# Designing a minibinder against a DUF5655 domain-containing protein

The target is a DUF5655 domain-containing protein from Bacteroidota.

Target sequence: MDYIAENPRIAHFFAGKSDITKSLFNHFIAEYYKIGHLHLVPTKTMIALATTGDDGPRIAWVSQLGKNFVHVVFPFRQLYPDNLCFTKMGQVPGSNQYNHHFRMYNPEDVNAEVKKFMKLAYKELG

Starting binder: QNPNLTPQERAEAEREARRLLAEGAVLRDKVLEVHDNPDRYSPQDLEDAKRAYRRGRRRYLRAKAKLQ

Predicted complex (target, then binder):
């Protein structure tokens, strides 16, 4: 499925991006749609993943579309330090938000551990 | 919590899982380093790093499963 074509509102984030980066994004969204439906909501710099509508809870952010990667942030309400899938984790100052950073270089990077956290975000933040 | 483990067996399994997590994190960080420095590494270096990481991750997940 081409979620970029299906969502014209986010198309501008992909201007000039490689086919590799577009394919990684589409794969990540496809894997998320196996868990539940999402709304892909443009912001100034990021694509928000929301449940229950455009104004619904944000369960993840596509924060960077790189040369050959997609960077995703999960804004969990607590730290989950026992993992091998996040490149960094940190508390947003003055809040109960703990950003968990996933950088995807290949489709297989969306593995069982990542899918566990994708489900957790959907259940707990959505 | 696995009820078939004695307290000593649980403590040993927890230590092993922490050790494997630390080892796996080193392997994950190597994969990321290779991705971030394509001028310093061959395609075979990337495949070798990925293979080591997948093996380390599998060991960690097996060790963690014993505690569940």
């Amino acid at each position: 499925m081409d979620y970029i074509a299906e969502n014209p509102r986010i198309a501008h984030f992909f201007a000039g991006k490689s086919d590799i980066t577009k394919s990684l994004f589409n794969h990540f969204i496809a894997e998320y749609y196996k868990i539940g439906h999402l709304h892909l909501v443009p912001t100034k710099t990021m694509i928000a993943l929301a449940t229950t509508g455009d104004d619904g809870p944000r369960i993840a952010w596509v924060s960077q579309l790189g040369k050959n990667f997609v960077h995703v942030v999960f804004p969990f309400r607590q730290l989950y330090p026992d993992n091998l899938c996040f490149t960094k984790m940190g508390q947003v100052p003055g809040s109960n938000q703990y950003n968990h950073h996933f950088r995807m270089y290949n489709p297989e990077d969306v593995n069982a551990e990542v899918k566990k956290f994708m489900k957790l975000a959907y259940k707990e933040l959505g | 919590q696995n009820p078939n483990l004695t307290p000593q067996e649980r403590a040993e399994a927890e230590r092993e899982a922490r050790r494997l997590l630390a080892e796996g994190a080193v392997l994950r960080d190597k994969v990321l380093e290779v991705h971030d420095n394509p001028d310093r590494y061959s395609p075979q270096d990337l495949e070798d790093a990925k293979r080591a990481y997948r093996r380390g991750r599998r060991r960690y997940l097996r060790a963690k499963a014993k505690l569940q």

All structures and effects on binding described here are computed predictions, not measurements.

## Step 1

Problem: What happens when binder histidine 35, in helix 1, is mutated to lysine?

Solution: The mutation is predicted to destabilize the complex, so the starting design remains the incumbent. His35 rests against target Tyr105, whereas the lysine variant has no reliable pose. A flexible, charged chain may be a poor substitute for a ring here.

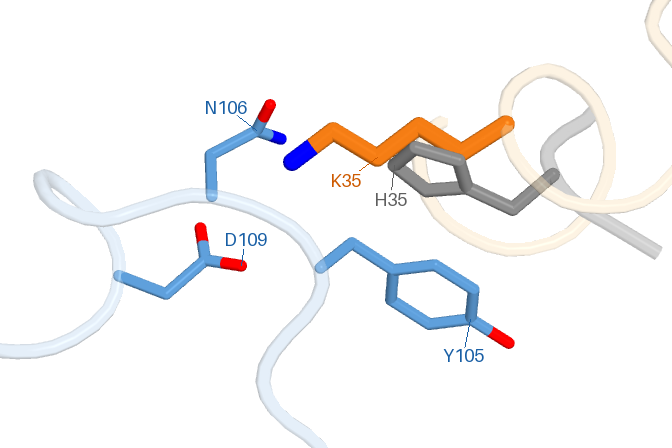
Histidine 35 to lysine near target Tyr105, Asn106 and Asp109, with the old side chain gray, the new one orange and target residues blue. The close-ups each come from a single predicted structure, whose polar contacts are dashed; some don't hold up in repeat predictions, and the text doesn't count them.

## Step 2

Problem: How does changing binder tyrosine 60 to histidine, in helix 2, affect the design?

Solution: The result is a predicted loss. Tyr60 lies against target Leu84, and with histidine the binder cannot be placed with confidence. The smaller, more polar ring probably covers the leucine less well.

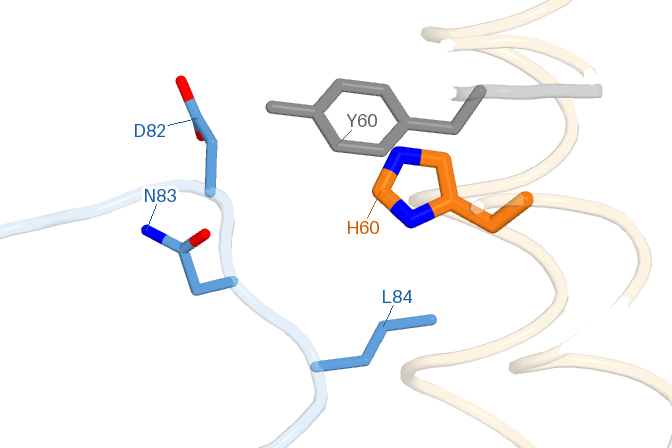
Tyrosine 60 to histidine, beside target Asp82, Asn83 and Leu84.

## Step 3

Problem: What follows from mutating glycine 24 to histidine in the binder's first helix?

Solution: This variant is a much poorer predicted binder. Gly24 only grazes target Leu84, and the histidine version finds no dependable pose. Glycine's lack of a side chain may leave room for the target loop that a ring would crowd.

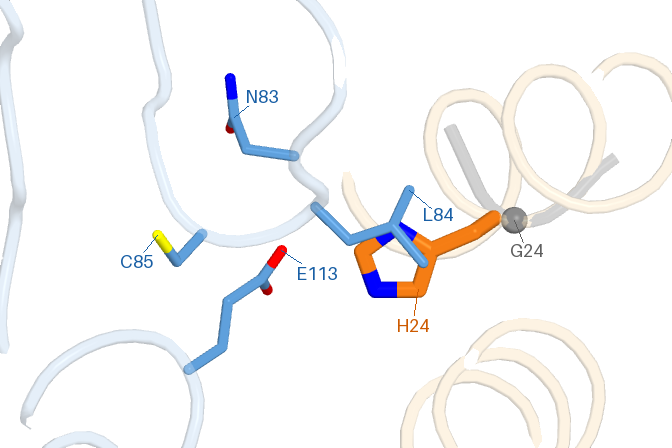
Glycine 24 to histidine, overlaid on the earlier pose, with target Asn83, Leu84, Cys85 and Glu113.

## Step 4

Problem: How does the binder fare with histidine 35 changed to valine?

Solution: A large predicted loss follows. The ring that meets target Tyr105 is gone, and the binding pose becomes uncertain. Short, branched valine presumably offers tyrosine less surface, and it tends to sit less comfortably in helices.

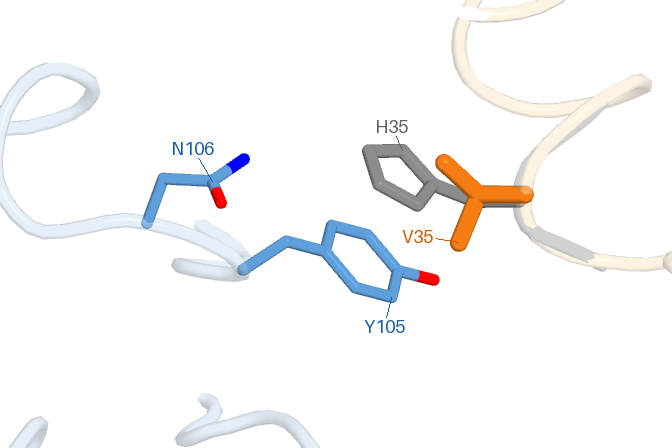
Histidine 35 to valine, overlaid on the earlier pose, with target Tyr105 and Asn106.

## Step 5

Problem: What is the effect of tyrosine 53 to glycine in binder helix 2?

Solution: Predicted binding is essentially unchanged, and the incumbent stays. Tyr53 hydrogen-bonds to the backbone of target Leu84, while glycine makes no lasting contact. Binder Arg57 also stops touching target Asn111. These contacts appear dispensable in this design.

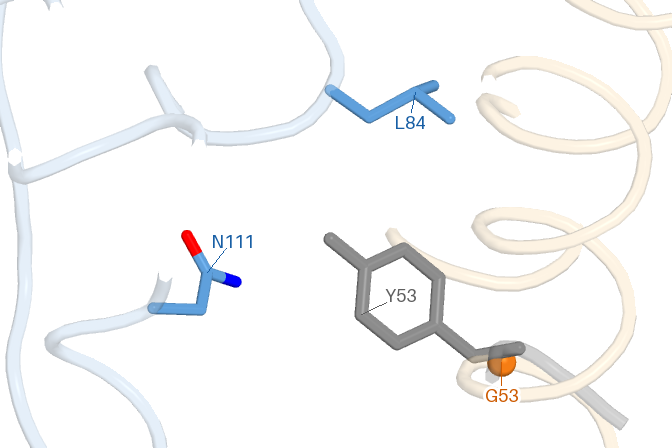
Tyrosine 53 to glycine, shown with target Leu84 and Asn111.

## Step 6

Problem: What does mutating binder histidine 35 to tyrosine do?

Solution: It is predicted to stabilize the complex, and the variant becomes the incumbent. Tyr35 keeps the packing against target Tyr105 and adds a hydrogen bond to target Asn106, suggesting that a longer aromatic side chain with a polar tip suits this loop. Elsewhere, binder Arg28 gains a hydrogen bond to the backbone of target Leu84, while binder Tyr53 trades its own bond there for packing.

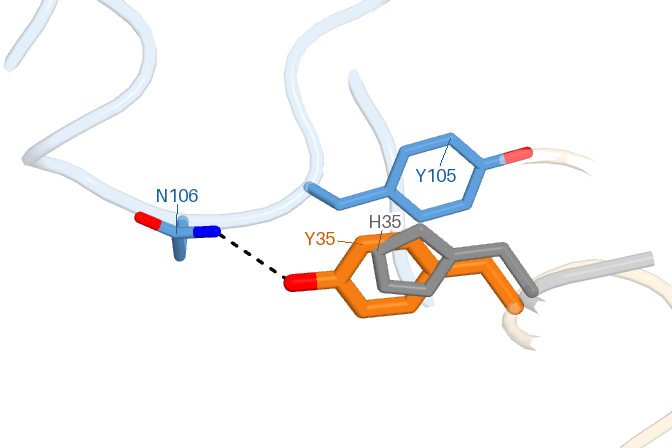
Histidine 35 to tyrosine, beside target Tyr105 and Asn106.

## Step 7

Problem: How does alanine 25 to lysine, in binder helix 1, compare with the incumbent?

Solution: The two are about level as predicted binders, so alanine stays. Ala25 just brushes target Leu84. Lysine also reaches target Pro81 and Asn83, but every contact remains faint, as might be expected at the rim of an interface.

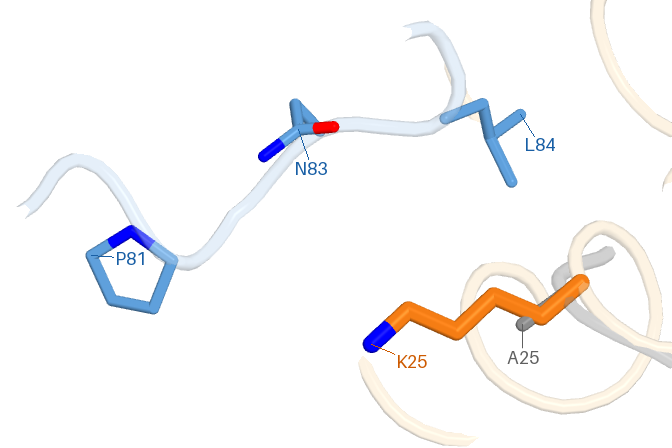
Alanine 25 to lysine, near target Pro81, Asn83 and Leu84.

## Step 8

Problem: What comes of changing binder tyrosine 60 to glutamate?

Solution: The mutation is predicted to destabilize the complex severely. In the incumbent, Tyr60 packs against target Leu84 and hydrogen-bonds to the backbone of target Asp82. Glutamate yields no trustworthy pose. It removes the aromatic surface, and its charge may clash with target Asp82 and Glu113.

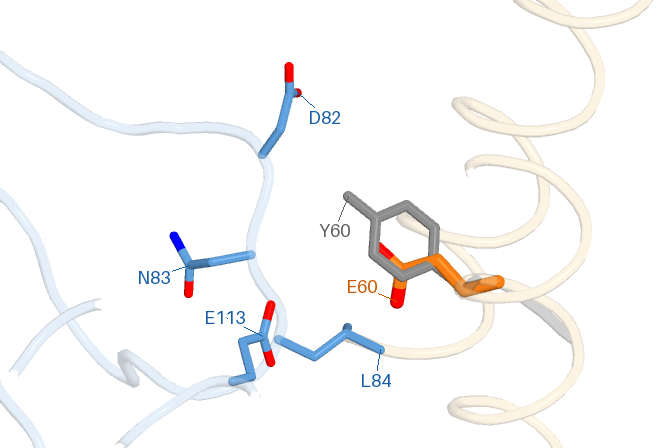
Tyrosine 60 to glutamate, overlaid on the earlier pose, with target Asp82, Asn83, Leu84 and Glu113.

## Step 9

Problem: What happens with aspartate 36 to asparagine in binder helix 1?

Solution: The predicted loss is large. Asp36 hydrogen-bonds to target Tyr105, while the asparagine variant has no well-defined placement. The two side chains are nearly the same size, so charge probably matters: a carboxylate is a stronger hydrogen-bond acceptor than a neutral amide.

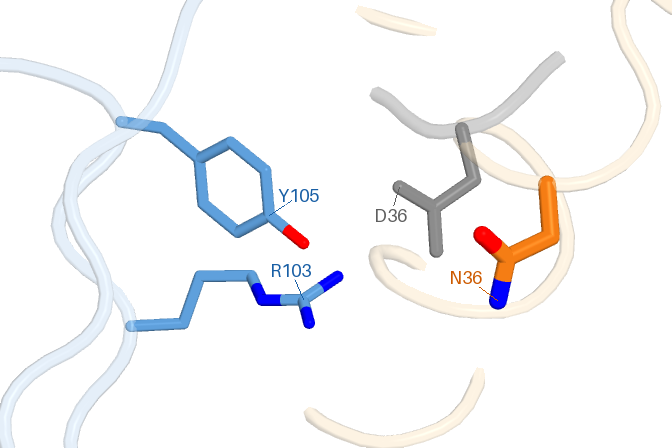
Aspartate 36 to asparagine, shown with target Arg103 and Tyr105.

## Step 10

Problem: How does the design respond to arginine 28 to glutamine in binder helix 1?

Solution: It becomes a far poorer predicted binder. Arg28 hydrogen-bonds to the backbone of target Leu84 and Phe86, and with glutamine the pose is unresolved. Arginine's long reach and multiple donors plausibly serve this stretch of backbone in a way the shorter amide cannot.

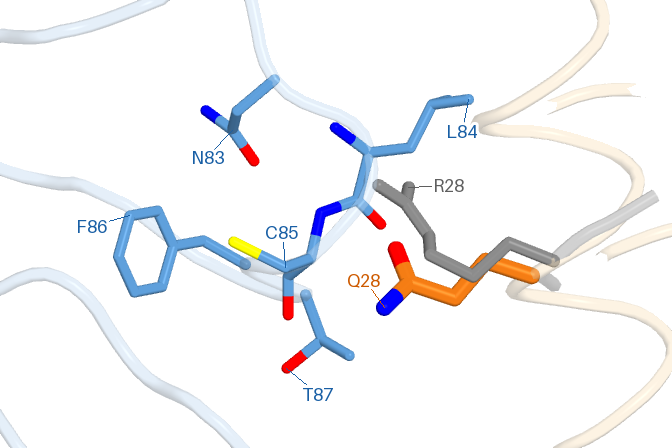
Arginine 28 to glutamine, overlaid on the earlier pose, with target Asn83, Leu84, Cys85, Phe86 and Thr87.

## Step 11

Problem: What is the outcome of mutating binder tyrosine 35 to threonine?

Solution: This is a predicted loss, and tyrosine stays. Threonine still touches target Tyr105 but drops the hydrogen bond to target Asn106. Binder Tyr53 regains its bond to the target Leu84 backbone as binder Arg28 gives up its own. The bond from binder Asp36 to target Tyr105 also disappears, as does a salt bridge between binder Lys50 and target Glu108. A hydroxyl without the ring's reach seems insufficient.

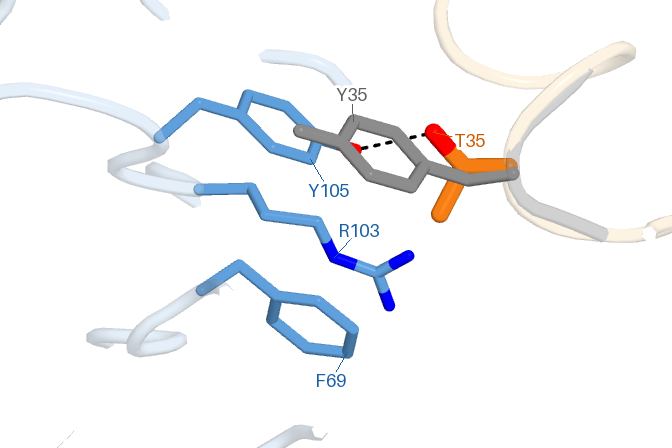
Tyrosine 35 to threonine, with the old binder overlaid on the new pose, near target Phe69, Arg103 and Tyr105.

## Step 12

Problem: What does leucine 21 to threonine, in binder helix 1, do to the complex?

Solution: It brings a predicted gain and gives a new incumbent. Leu21 leans on target Leu84, whereas Thr21 meets target Asp82. Binder Tyr60 now hydrogen-bonds to the target Leu84 backbone and both packs against and hydrogen-bonds to target Glu113. The Lys50 salt bridge is lost, but binder Lys64 no longer sits close to the like charge of target Lys116. The smaller residue may let the target loop settle better against the binder.

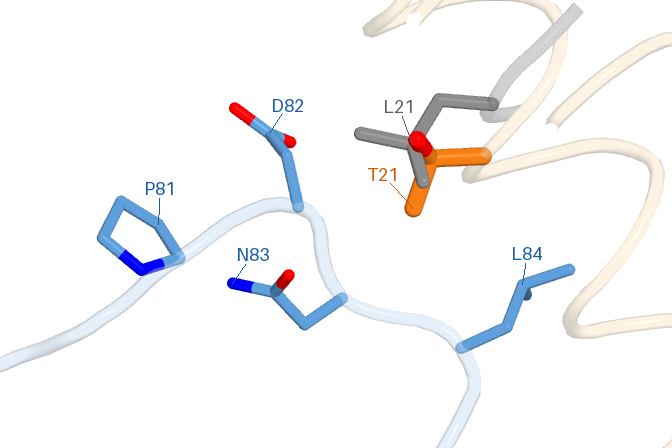
Leucine 21 to threonine, beside target Pro81, Asp82, Asn83 and Leu84.

## Step 13

Problem: With Tyr35 and Thr21 in the binder, how does tyrosine 60 to histidine fare?

Solution: The variant is a poorer predicted binder. Tyr60 here packs against target Asn83, Leu84 and Glu113, with hydrogen bonds to Glu113 and the backbone of Asp82 and Leu84. Histidine retains only the Leu84 packing, probably because it is too short to reach the other partners.

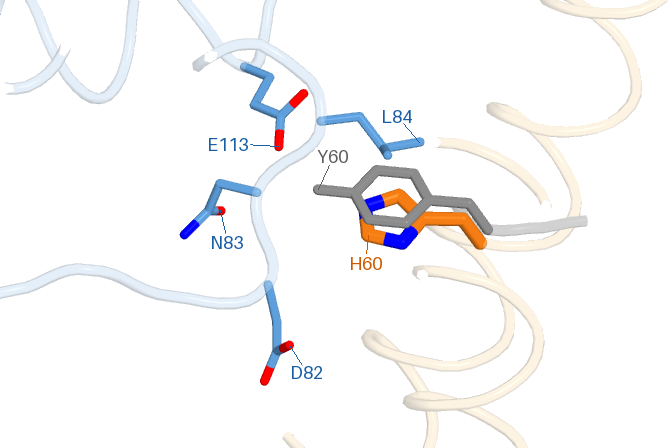
Tyrosine 60 to histidine, shown with target Asp82, Asn83, Leu84 and Glu113.

## Step 14

Problem: What results from leucine 32 to histidine in binder helix 1?

Solution: The mutation is predicted to stabilize the complex and is carried forward. Leu32 touches target Thr87 and Tyr105, while His32 touches only Tyr105. Binder Asp36 now also packs against Tyr105, the binder Tyr35 backbone hydrogen-bonds to target Asn68, and binder Arg57 meets target Asn111. Binder Tyr60 loses its bond to the target Asp82 backbone. A flat ring may fit beside Tyr105 better than a branched chain.

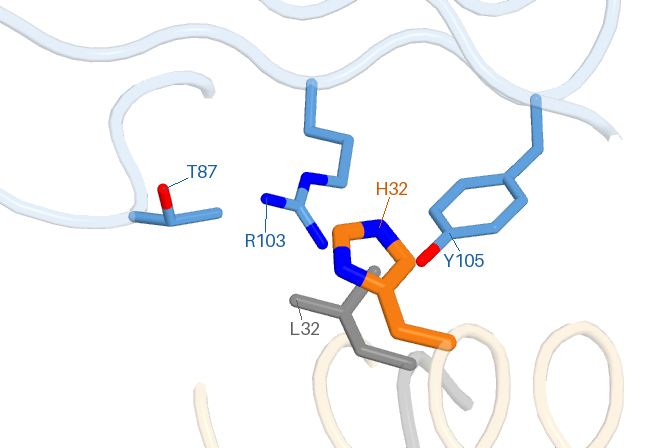
Leucine 32 to histidine, near target Thr87, Arg103 and Tyr105.

## Step 15

Problem: What does binder aspartate 36 to asparagine do in this incumbent?

Solution: It is predicted to destabilize the complex sharply. Asp36 both packs against and hydrogen-bonds to target Tyr105, and asparagine again leaves the pose uncertain. The repeated result supports a need for the carboxylate.

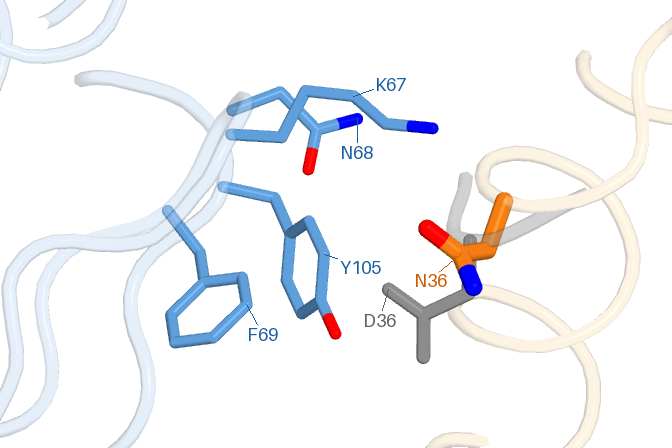
Aspartate 36 to asparagine, overlaid on the earlier pose, with target Lys67, Asn68, Phe69 and Tyr105.

## Step 16

Problem: How does binder histidine 32 to phenylalanine compare?

Solution: Predicted binding holds about steady, so histidine is kept. Phe32 preserves the contact with target Tyr105 and extends to target Thr87 and Arg103, with no evident benefit. Ring shape may matter more here than polarity.

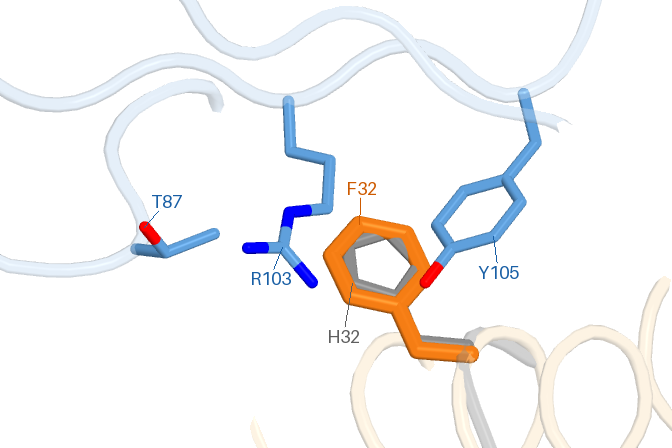
Histidine 32 to phenylalanine, beside target Thr87, Arg103 and Tyr105.

## The resulting design

The best design, from step 14, combines leucine 21 to threonine, leucine 32 to histidine and histidine 35 to tyrosine. It is a far better predicted binder than the start, and its interface is modelled with confidence.

Final binder: QNPNLTPQERAEAEREARRLTAEGAVLRDKVHEVYDNPDRYSPQDLEDAKRAYRRGRRRYLRAKAKLQ

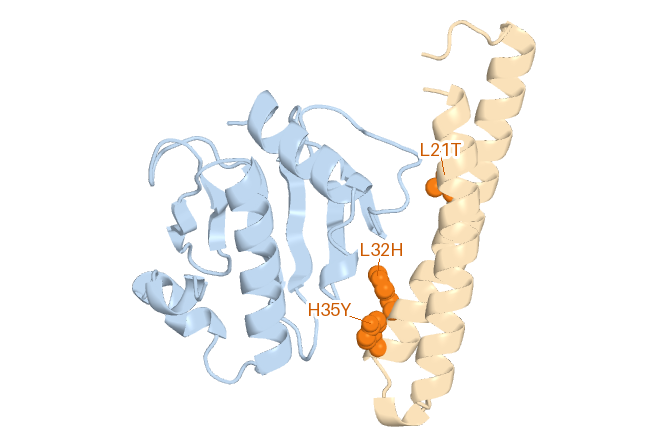
The whole final complex, with the target pale blue, the binder pale orange and side chains that differ from the start as orange spheres.

## What this target wants from a binder

The predictions favor a binder that holds two patches. Around target Tyr105, they favor a ring at binder position 32 (histidine or phenylalanine), tyrosine at 35 to reach target Asn106, and aspartate at 36 as a hydrogen-bond partner.

At the target loop from Asp82 to Phe86, they favor binder Arg28 for backbone hydrogen bonds and binder Tyr60 to cover Leu84 and reach Glu113. Threonine is preferred to leucine at binder position 21, and glycine to histidine at 24. Positions 25 and 53 appear more forgiving, though each was changed only once.

The predictions argue against bulk at binder position 24, non-aromatic residues at 35, shorter or acidic replacements for Tyr60, and neutral amides in place of Arg28 or Asp36.